Q: The target is a heme-binding protein from Erwinia: MSGYNAVVSSQPEGWSDKTVASQIQPSRSFKLADALLLGQFVREHAAEFGVPVVFSMVDAQGTQRHFFSMDHAMLISHQLAYQKAWTAASLRMTTEKLGQQVQPDMELAGLQYTPGICCIGGGLPFWSGGQLLGAVGVSGGRVYQDIAIARFALAQFSRTRYPLEYSHHYKELACIQAQRG

The starting minibinder is: NAEERFEEDIEEIIEDLKEEIESTVSEYKNGEKDEEEFKFLIKMAIVMFKKNVKEALEEFEEELEEEEEEEQ

A model of the two together, with the target as the first chain:
């Protein structure tokens, strides 16, 4: 029997419980069930249009929360779906917009050579109440198909679960926030 | 009541479709999307519209049944 004394933690909380800007509503948590639902919408849209895709969803910390590969999806898409999601979450920017910003004469041209960065459209970050919740990555079709499948899945999620902000709804999010005020 | 909720849902669904089509048409007319992209996006918007209407109708029917049970 050791004479071991447990060290009492002197910093268990307080810092994390601080209420900065005390009038801000609690931020929404994007749960595993939400990631699974978003993935279901992606799979359904992709299947409806005969586009076999790979899906990845990462949270705001870059942690993959959900992933699937449809039958007949291309091998390269397994890597690209994750890279699109991770890139979009990391930069808070769609990978389509990033693709425009990495052109040879643009300020971010060198970023396309960074390991893990994907500059191909189909990665879309999404927010709730101004807080980044994560990003989705879709790969398997033409670039415009990957983008559309992701965007329409986010739209469907926004109608059935709770409103999200993403690249094609920037003005609509502002209207939603005003209605809440 | 169920009827008012259904009308509100349908109005939102129609407005969403209108905005999607108008945006897609604008992109096509501006040369930002070609014909293949345009057709794909319009078809997808229509599929989404049909799904949304179906869901709204199912919710309406469920709410109507609940209201009838409460009245008895």
């Amino acid at each position: 029997m050791s004479g071991y004394n447990a060290v009492v933690s002197s910093q268990p909380e307080g810092w994390s419980d601080k209420t900065v800007a005390s009038q801000i509503q609690p931020s929404r948590s994007f749960k595993l069930a939400d990631a699974l639902l978003l993935g279901q919408f992606v799979r359904e849209h992709a299947a409806e249009f005969g586009v076999p895709v790979v899906f990845s969803m990462v949270d705001a910390q870059g942690t993959q929360r959900h992933f699937f590969s449809m039958d007949h999806a291309m091998l390269i898409s397994h890597q690209l779906a994750y890279q699109k999601a991770w890139t979009a979450a990391s930069l808070r920017m769609t990978t389509e917009k990033l693709g425009q910003q990495v052109q040879p004469d643009m300020e971010l041209a060198g970023l396309q050579y960074t390991p893990g960065i994907c500059c191909i459209g189909g990665g879309l970050p999404f927010w709730s109440g101004g807080q980044l919740l994560g990003a989705v990555g879709v790969s398997g079709g033409r670039v415009y198909q990957d983008i559309a499948i992701a965007r329409f899945a986010l739209a469907q999620f926004s109608r059935t679960r709770y409103p999200l902000e993403y690249s094609h709804h920037y003005k609509e999010l502002a209207c939603i926030q005003a209605q809440r005020g | 009541n169920a009827e008012e909720r259904f009308e509100e849902d349908i109005e939102e669904i129609i407005e969403d479709l209108k905005e999607e089509i108008e945006s897609t048409v604008s992109e096509y007319k501006n040369g930002e999307k070609d014909e293949e992209e345009f057709k794909f996006l319009i078809k997808m918007a229509i599929v989404m519209f049909k799904k949304n209407v179906k869901e709204a109708l199912e919710e309406f029917e469920e709410e109507l049944e609940e209201e009838e049970e409460e009245e008895q």

How does it sit?

A: The structures and binding effects here are computed, not measured, and may be mistaken. The binder's second helix lays Phe40, Met44 and Met48 along a largely helical target patch around Phe49, Tyr144 and Phe152. On its first helix, Glu12 and Asp16 form salt bridges with target Arg159, and Glu20 with target Arg151.

Q: What happens on swapping binder methionine 48 to phenylalanine?

A: That is predicted to strengthen binding. The ring keeps methionine's contacts with target His45, Phe152 and Gln156 and adds Ala155, probably filling the space more completely. This mutant becomes the parent.

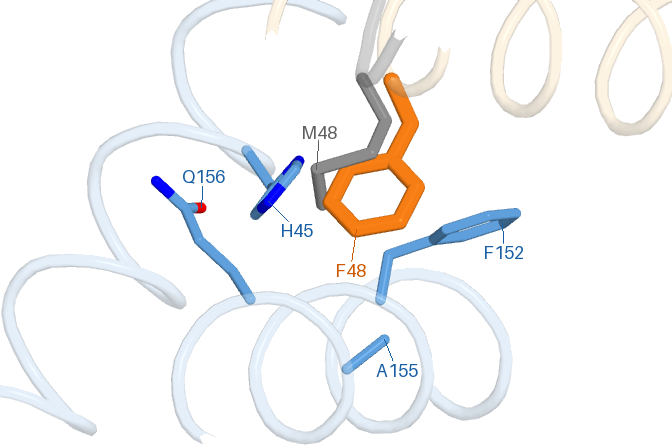
Methionine 48 to phenylalanine, old side chain gray and new orange, with target His45, Phe152, Ala155 and Gln156 in blue. Each close-up shows one of several predicted models, with close polar atoms joined by dashes; the description keeps to bonds found in a majority of the models.

Q: And glutamate 20 to leucine, phenylalanine 48 to threonine and lysine 51 to asparagine?

A: This mutant is expected to be a much weaker binder. Leu20 loses the bridge to target Arg151, little Thr48 only grazes target His45 and Phe152, and the binder shifts. Position 51 stays marginal. Either loss could matter.

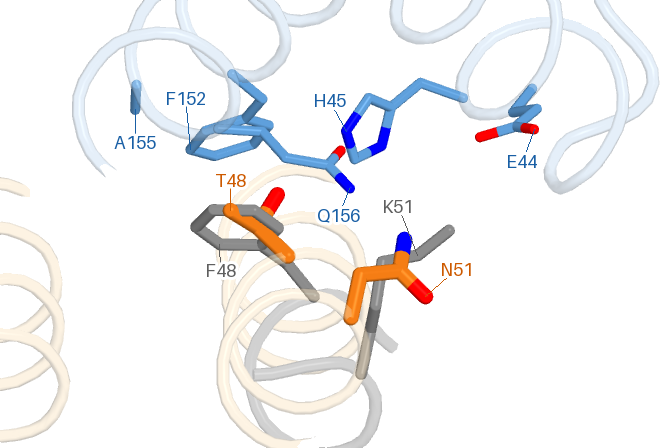
Phenylalanine 48 to threonine and lysine 51 to asparagine, with target His45, Phe152 and Gln156.

Q: Phenylalanine 40 to tryptophan?

A: Predicted binding is about the same, so the parent stays. Both rings meet target Phe49, Tyr144 and Gln145. Tryptophan trades target Val51 for Ala148, and binder Glu37 gains a bridge to target Arg142. There seems to be room for either aromatic.

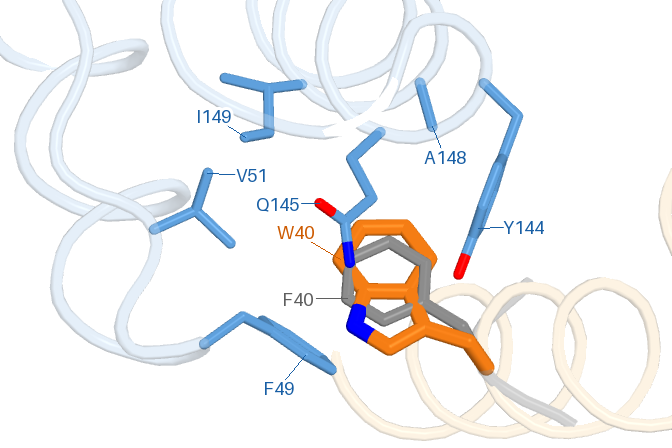
Phenylalanine 40 to tryptophan, with target Phe49, Val51, Tyr144, Gln145 and Ala148.

Q: Glutamate 20 to isoleucine, phenylalanine 40 to glutamate and lysine 51 to methionine?

A: Together they are predicted to weaken binding greatly. Glu40 hydrogen-bonds to target Tyr144 and Gln145 but leaves Val51, Ile20 cannot bridge to target Arg151, and Met51 remains peripheral as the binder moves. A charge among aromatic rings may be costly, though that swap isn't isolated.

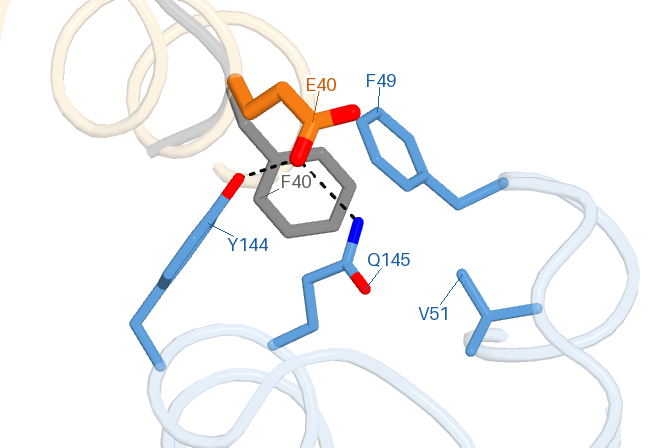
Phenylalanine 40 to glutamate, with target Phe49, Val51, Tyr144 and Gln145.

Q: What about phenylalanine 40 to methionine, lysine 43 to methionine and methionine 44 to phenylalanine?

A: A far weaker binder is expected. In the parent, all three positions lean against target Phe49. The mutant cannot be placed reliably, so its contacts offer no explanation.

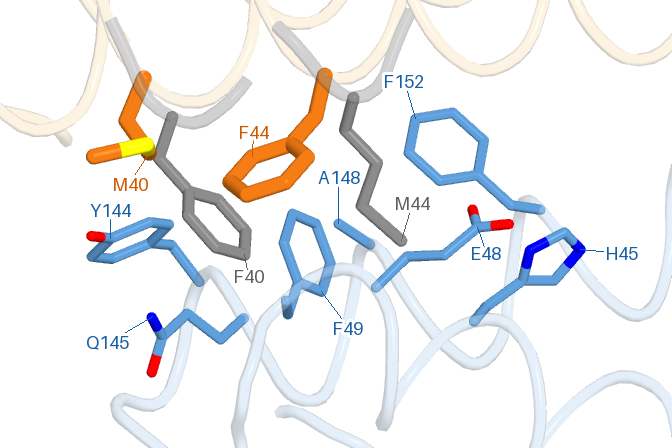
Methionine 44 to phenylalanine and phenylalanine 40 to methionine, with target Phe49, Tyr144 and Phe152.

Q: Phenylalanine 48 to tryptophan?

A: This swap is predicted to weaken binding. Tryptophan retains target Phe152, Ala155 and Gln156 but loses His45, which binder Lys51 now meets. The larger ring may fit less well.

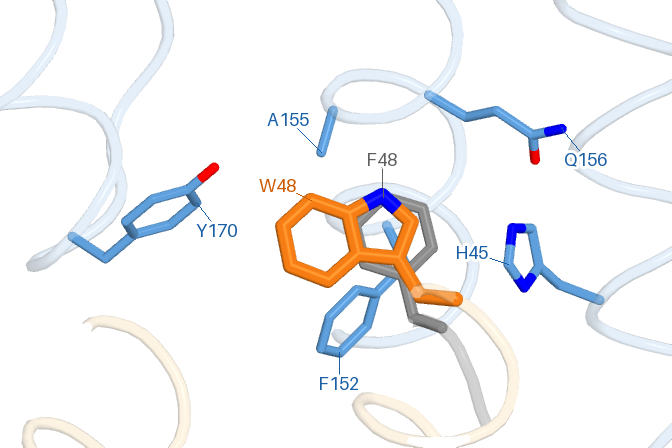
Phenylalanine 48 to tryptophan, with target His45, Phe152, Ala155 and Gln156.

Q: Glutamate 19 to leucine, glutamate 20 to alanine and valine 47 to tyrosine?

A: The mutant is expected to be a weaker binder. Position 19 still meets target Tyr170, and position 47 target Glu48 and Phe49. Ala20, however, gives up target Arg151 and Phe152 for Tyr170, while binder Lys43 leaves target Phe49. Losing the Arg151 bridge is one plausible cause.

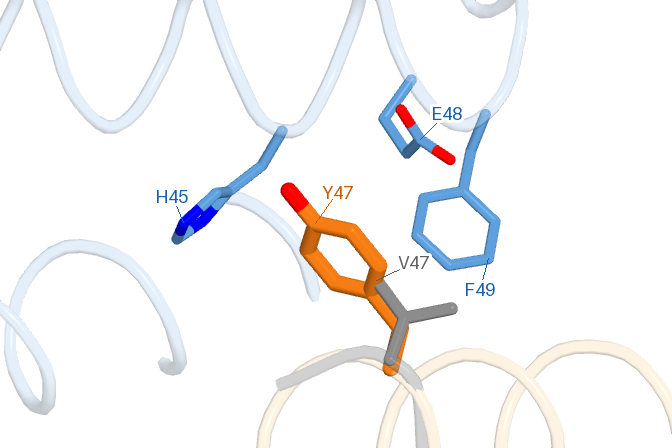
Valine 47 to tyrosine, with target His45, Glu48 and Phe49.

Q: Glutamate 15 to glutamine, valine 47 to serine and asparagine 52 to serine?

A: These are predicted to strengthen binding, and all three carry into the new parent. Ser47 stays against target Phe49 and hydrogen-bonds to target Glu48, as valine's side chain cannot. Binder Lys51 also bridges to that glutamate, and binder Asp16 replaces Glu12 at target Arg159. Gln15 has no lasting contact and Ser52 only a faint one, so Ser47 is the likeliest contributor, though it isn't tested alone.

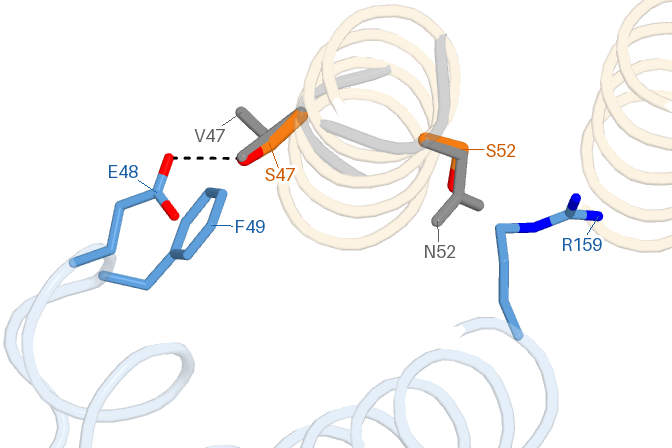
Valine 47 to serine and asparagine 52 to serine, the old binder overlaid on the new pose, with target Glu48, Phe49 and Arg159.

Q: How about phenylalanine 40 to isoleucine?

A: Binding is predicted to weaken sharply. The ring spans target Phe49, Val51, Tyr144 and Gln145, whereas isoleucine reaches only Tyr144, and the binder shifts. Hydrophobicity without that reach appears insufficient.

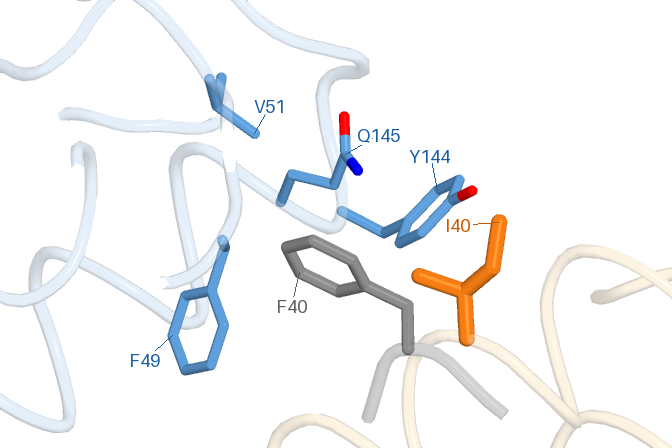
Phenylalanine 40 to isoleucine, with target Phe49, Val51, Tyr144 and Gln145.

Q: Glutamate 27 to aspartate, serine 47 to proline and glutamate 66 to glutamine?

A: This is expected to be a much weaker binder. Pro47 loses the hydrogen bond to target Glu48, and nearby binder Phe40, Leu41 and Lys43 lose packing. Positions 27 and 66 have little or no contact either way, so proline distorting the helix is a reasonable suspicion.

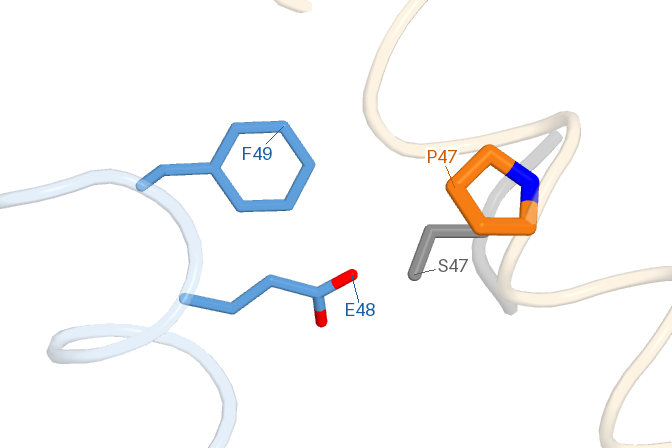
Serine 47 to proline, with target Glu48 and Phe49.

Q: Methionine 44 to tryptophan?

A: It is predicted to weaken binding greatly. Methionine nestles among target His45, Phe49, Ala148, Ile149 and Phe152. Tryptophan loses Ala148, and binder Phe40 comes off target Val51, suggesting too much bulk for this pocket.

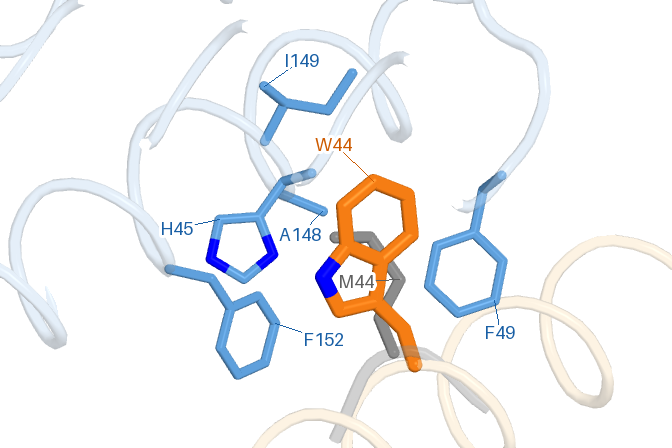
Methionine 44 to tryptophan, with target His45, Phe49, Ala148, Ile149 and Phe152.

Q: And methionine 44 to phenylalanine?

A: A weaker binder is expected, though the drop is smaller than with tryptophan. The ring keeps methionine's partners, but binder Phe40 loses target Val51 and binder Leu41 loses target Tyr144. A rigid ring may displace neighbors that flexible methionine accommodates.

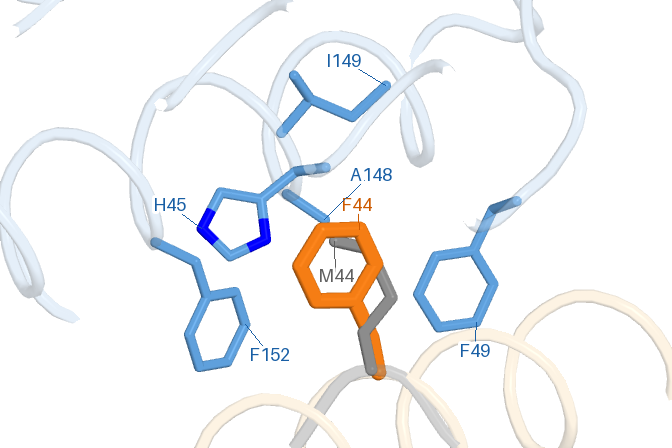
Methionine 44 to phenylalanine, with target His45, Phe49, Ala148, Ile149 and Phe152.

Q: Glutamate 63 to aspartate?

A: Predicted binding is essentially unchanged, and the swap isn't kept. This second-helix position retains its charge and makes no persistent target contact in either form.

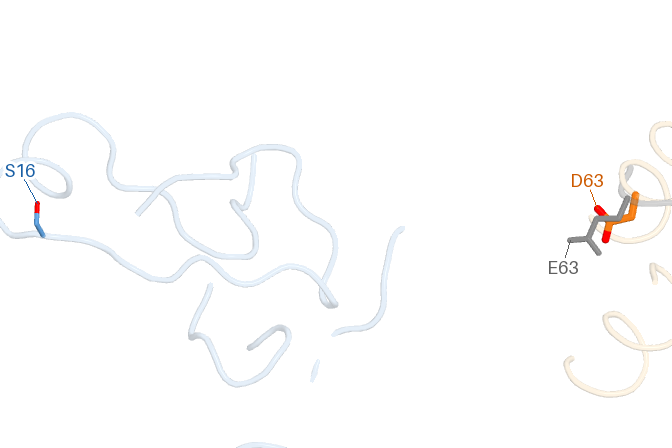
Glutamate 63 to aspartate, with target Ser16.

Q: Glutamate 19 to aspartate, phenylalanine 48 to leucine and glutamate 55 to isoleucine?

A: The mutant is expected to bind about as well as the parent, which stays. Leu48 holds target Phe152 and Gln156 but loses Ala155, Asp19 picks up target Tyr170, and Ile55 forfeits a hydrogen bond to target Gln156. Leucine may be adequate, or gains and losses may cancel.

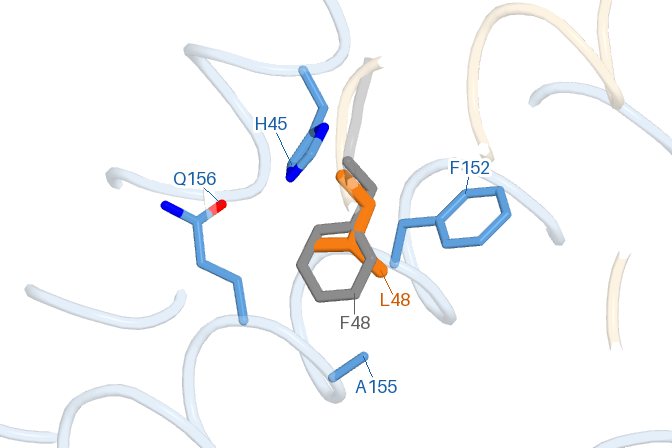
Phenylalanine 48 to leucine, with target His45, Phe152, Ala155 and Gln156.

Q: Glutamate 37 to phenylalanine, serine 47 to phenylalanine and glutamate 59 to serine?

A: They are predicted to weaken binding greatly. Position 37 still meets target Tyr144, and 59 remains unengaged. Phe47 adds target His45, but target Glu48 loses its hydrogen bond and its bridge to binder Lys51 as the binder moves. Disrupting that polar network may contribute.

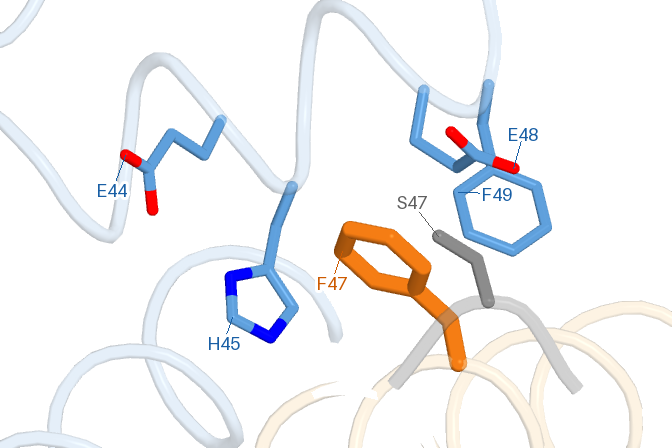
Serine 47 to phenylalanine, with target Glu44, His45, Glu48 and Phe49.

Q: Which design comes out best?

A: The one combining glutamate 15 to glutamine, valine 47 to serine, methionine 48 to phenylalanine and asparagine 52 to serine. It is expected to be a far stronger binder than the start, with a confidently modelled interface.

Its sequence is: NAEERFEEDIEEIIQDLKEEIESTVSEYKNGEKDEEEFKFLIKMAISFFKKSVKEALEEFEEELEEEEEEEQ

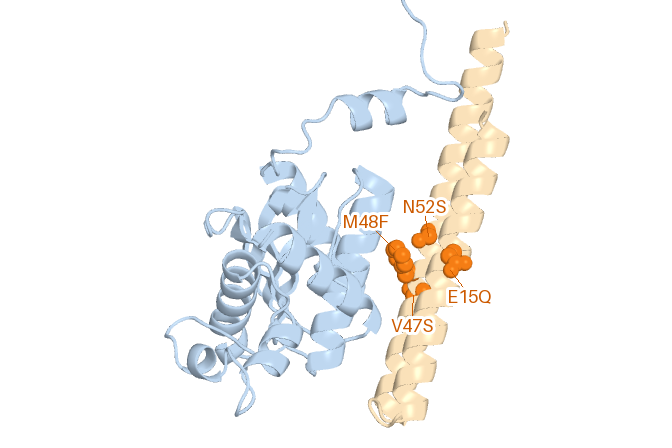
The final complex, target pale blue and binder pale orange, with side chains that differ from the start as orange spheres.

Q: What does this target want from a binder?

A: The predictions favor a well-fitted hydrophobic stripe at binder positions 40, 44 and 48. That means an aromatic at 40 beside target Phe49 and Tyr144, flexible methionine at 44, and phenylalanine, or possibly leucine, at 48 against target Phe152.

Around the stripe they favor polar partners, although that evidence comes from combined swaps: binder Ser47 and Lys51 for target Glu48, binder Glu20 for target Arg151, and binder Asp16 for target Arg159. They disfavor isoleucine at 40, rings at 44 and tryptophan at 48. Less certainly, they also argue against glutamate at 40, threonine at 48, and proline or bulky aromatics at 47.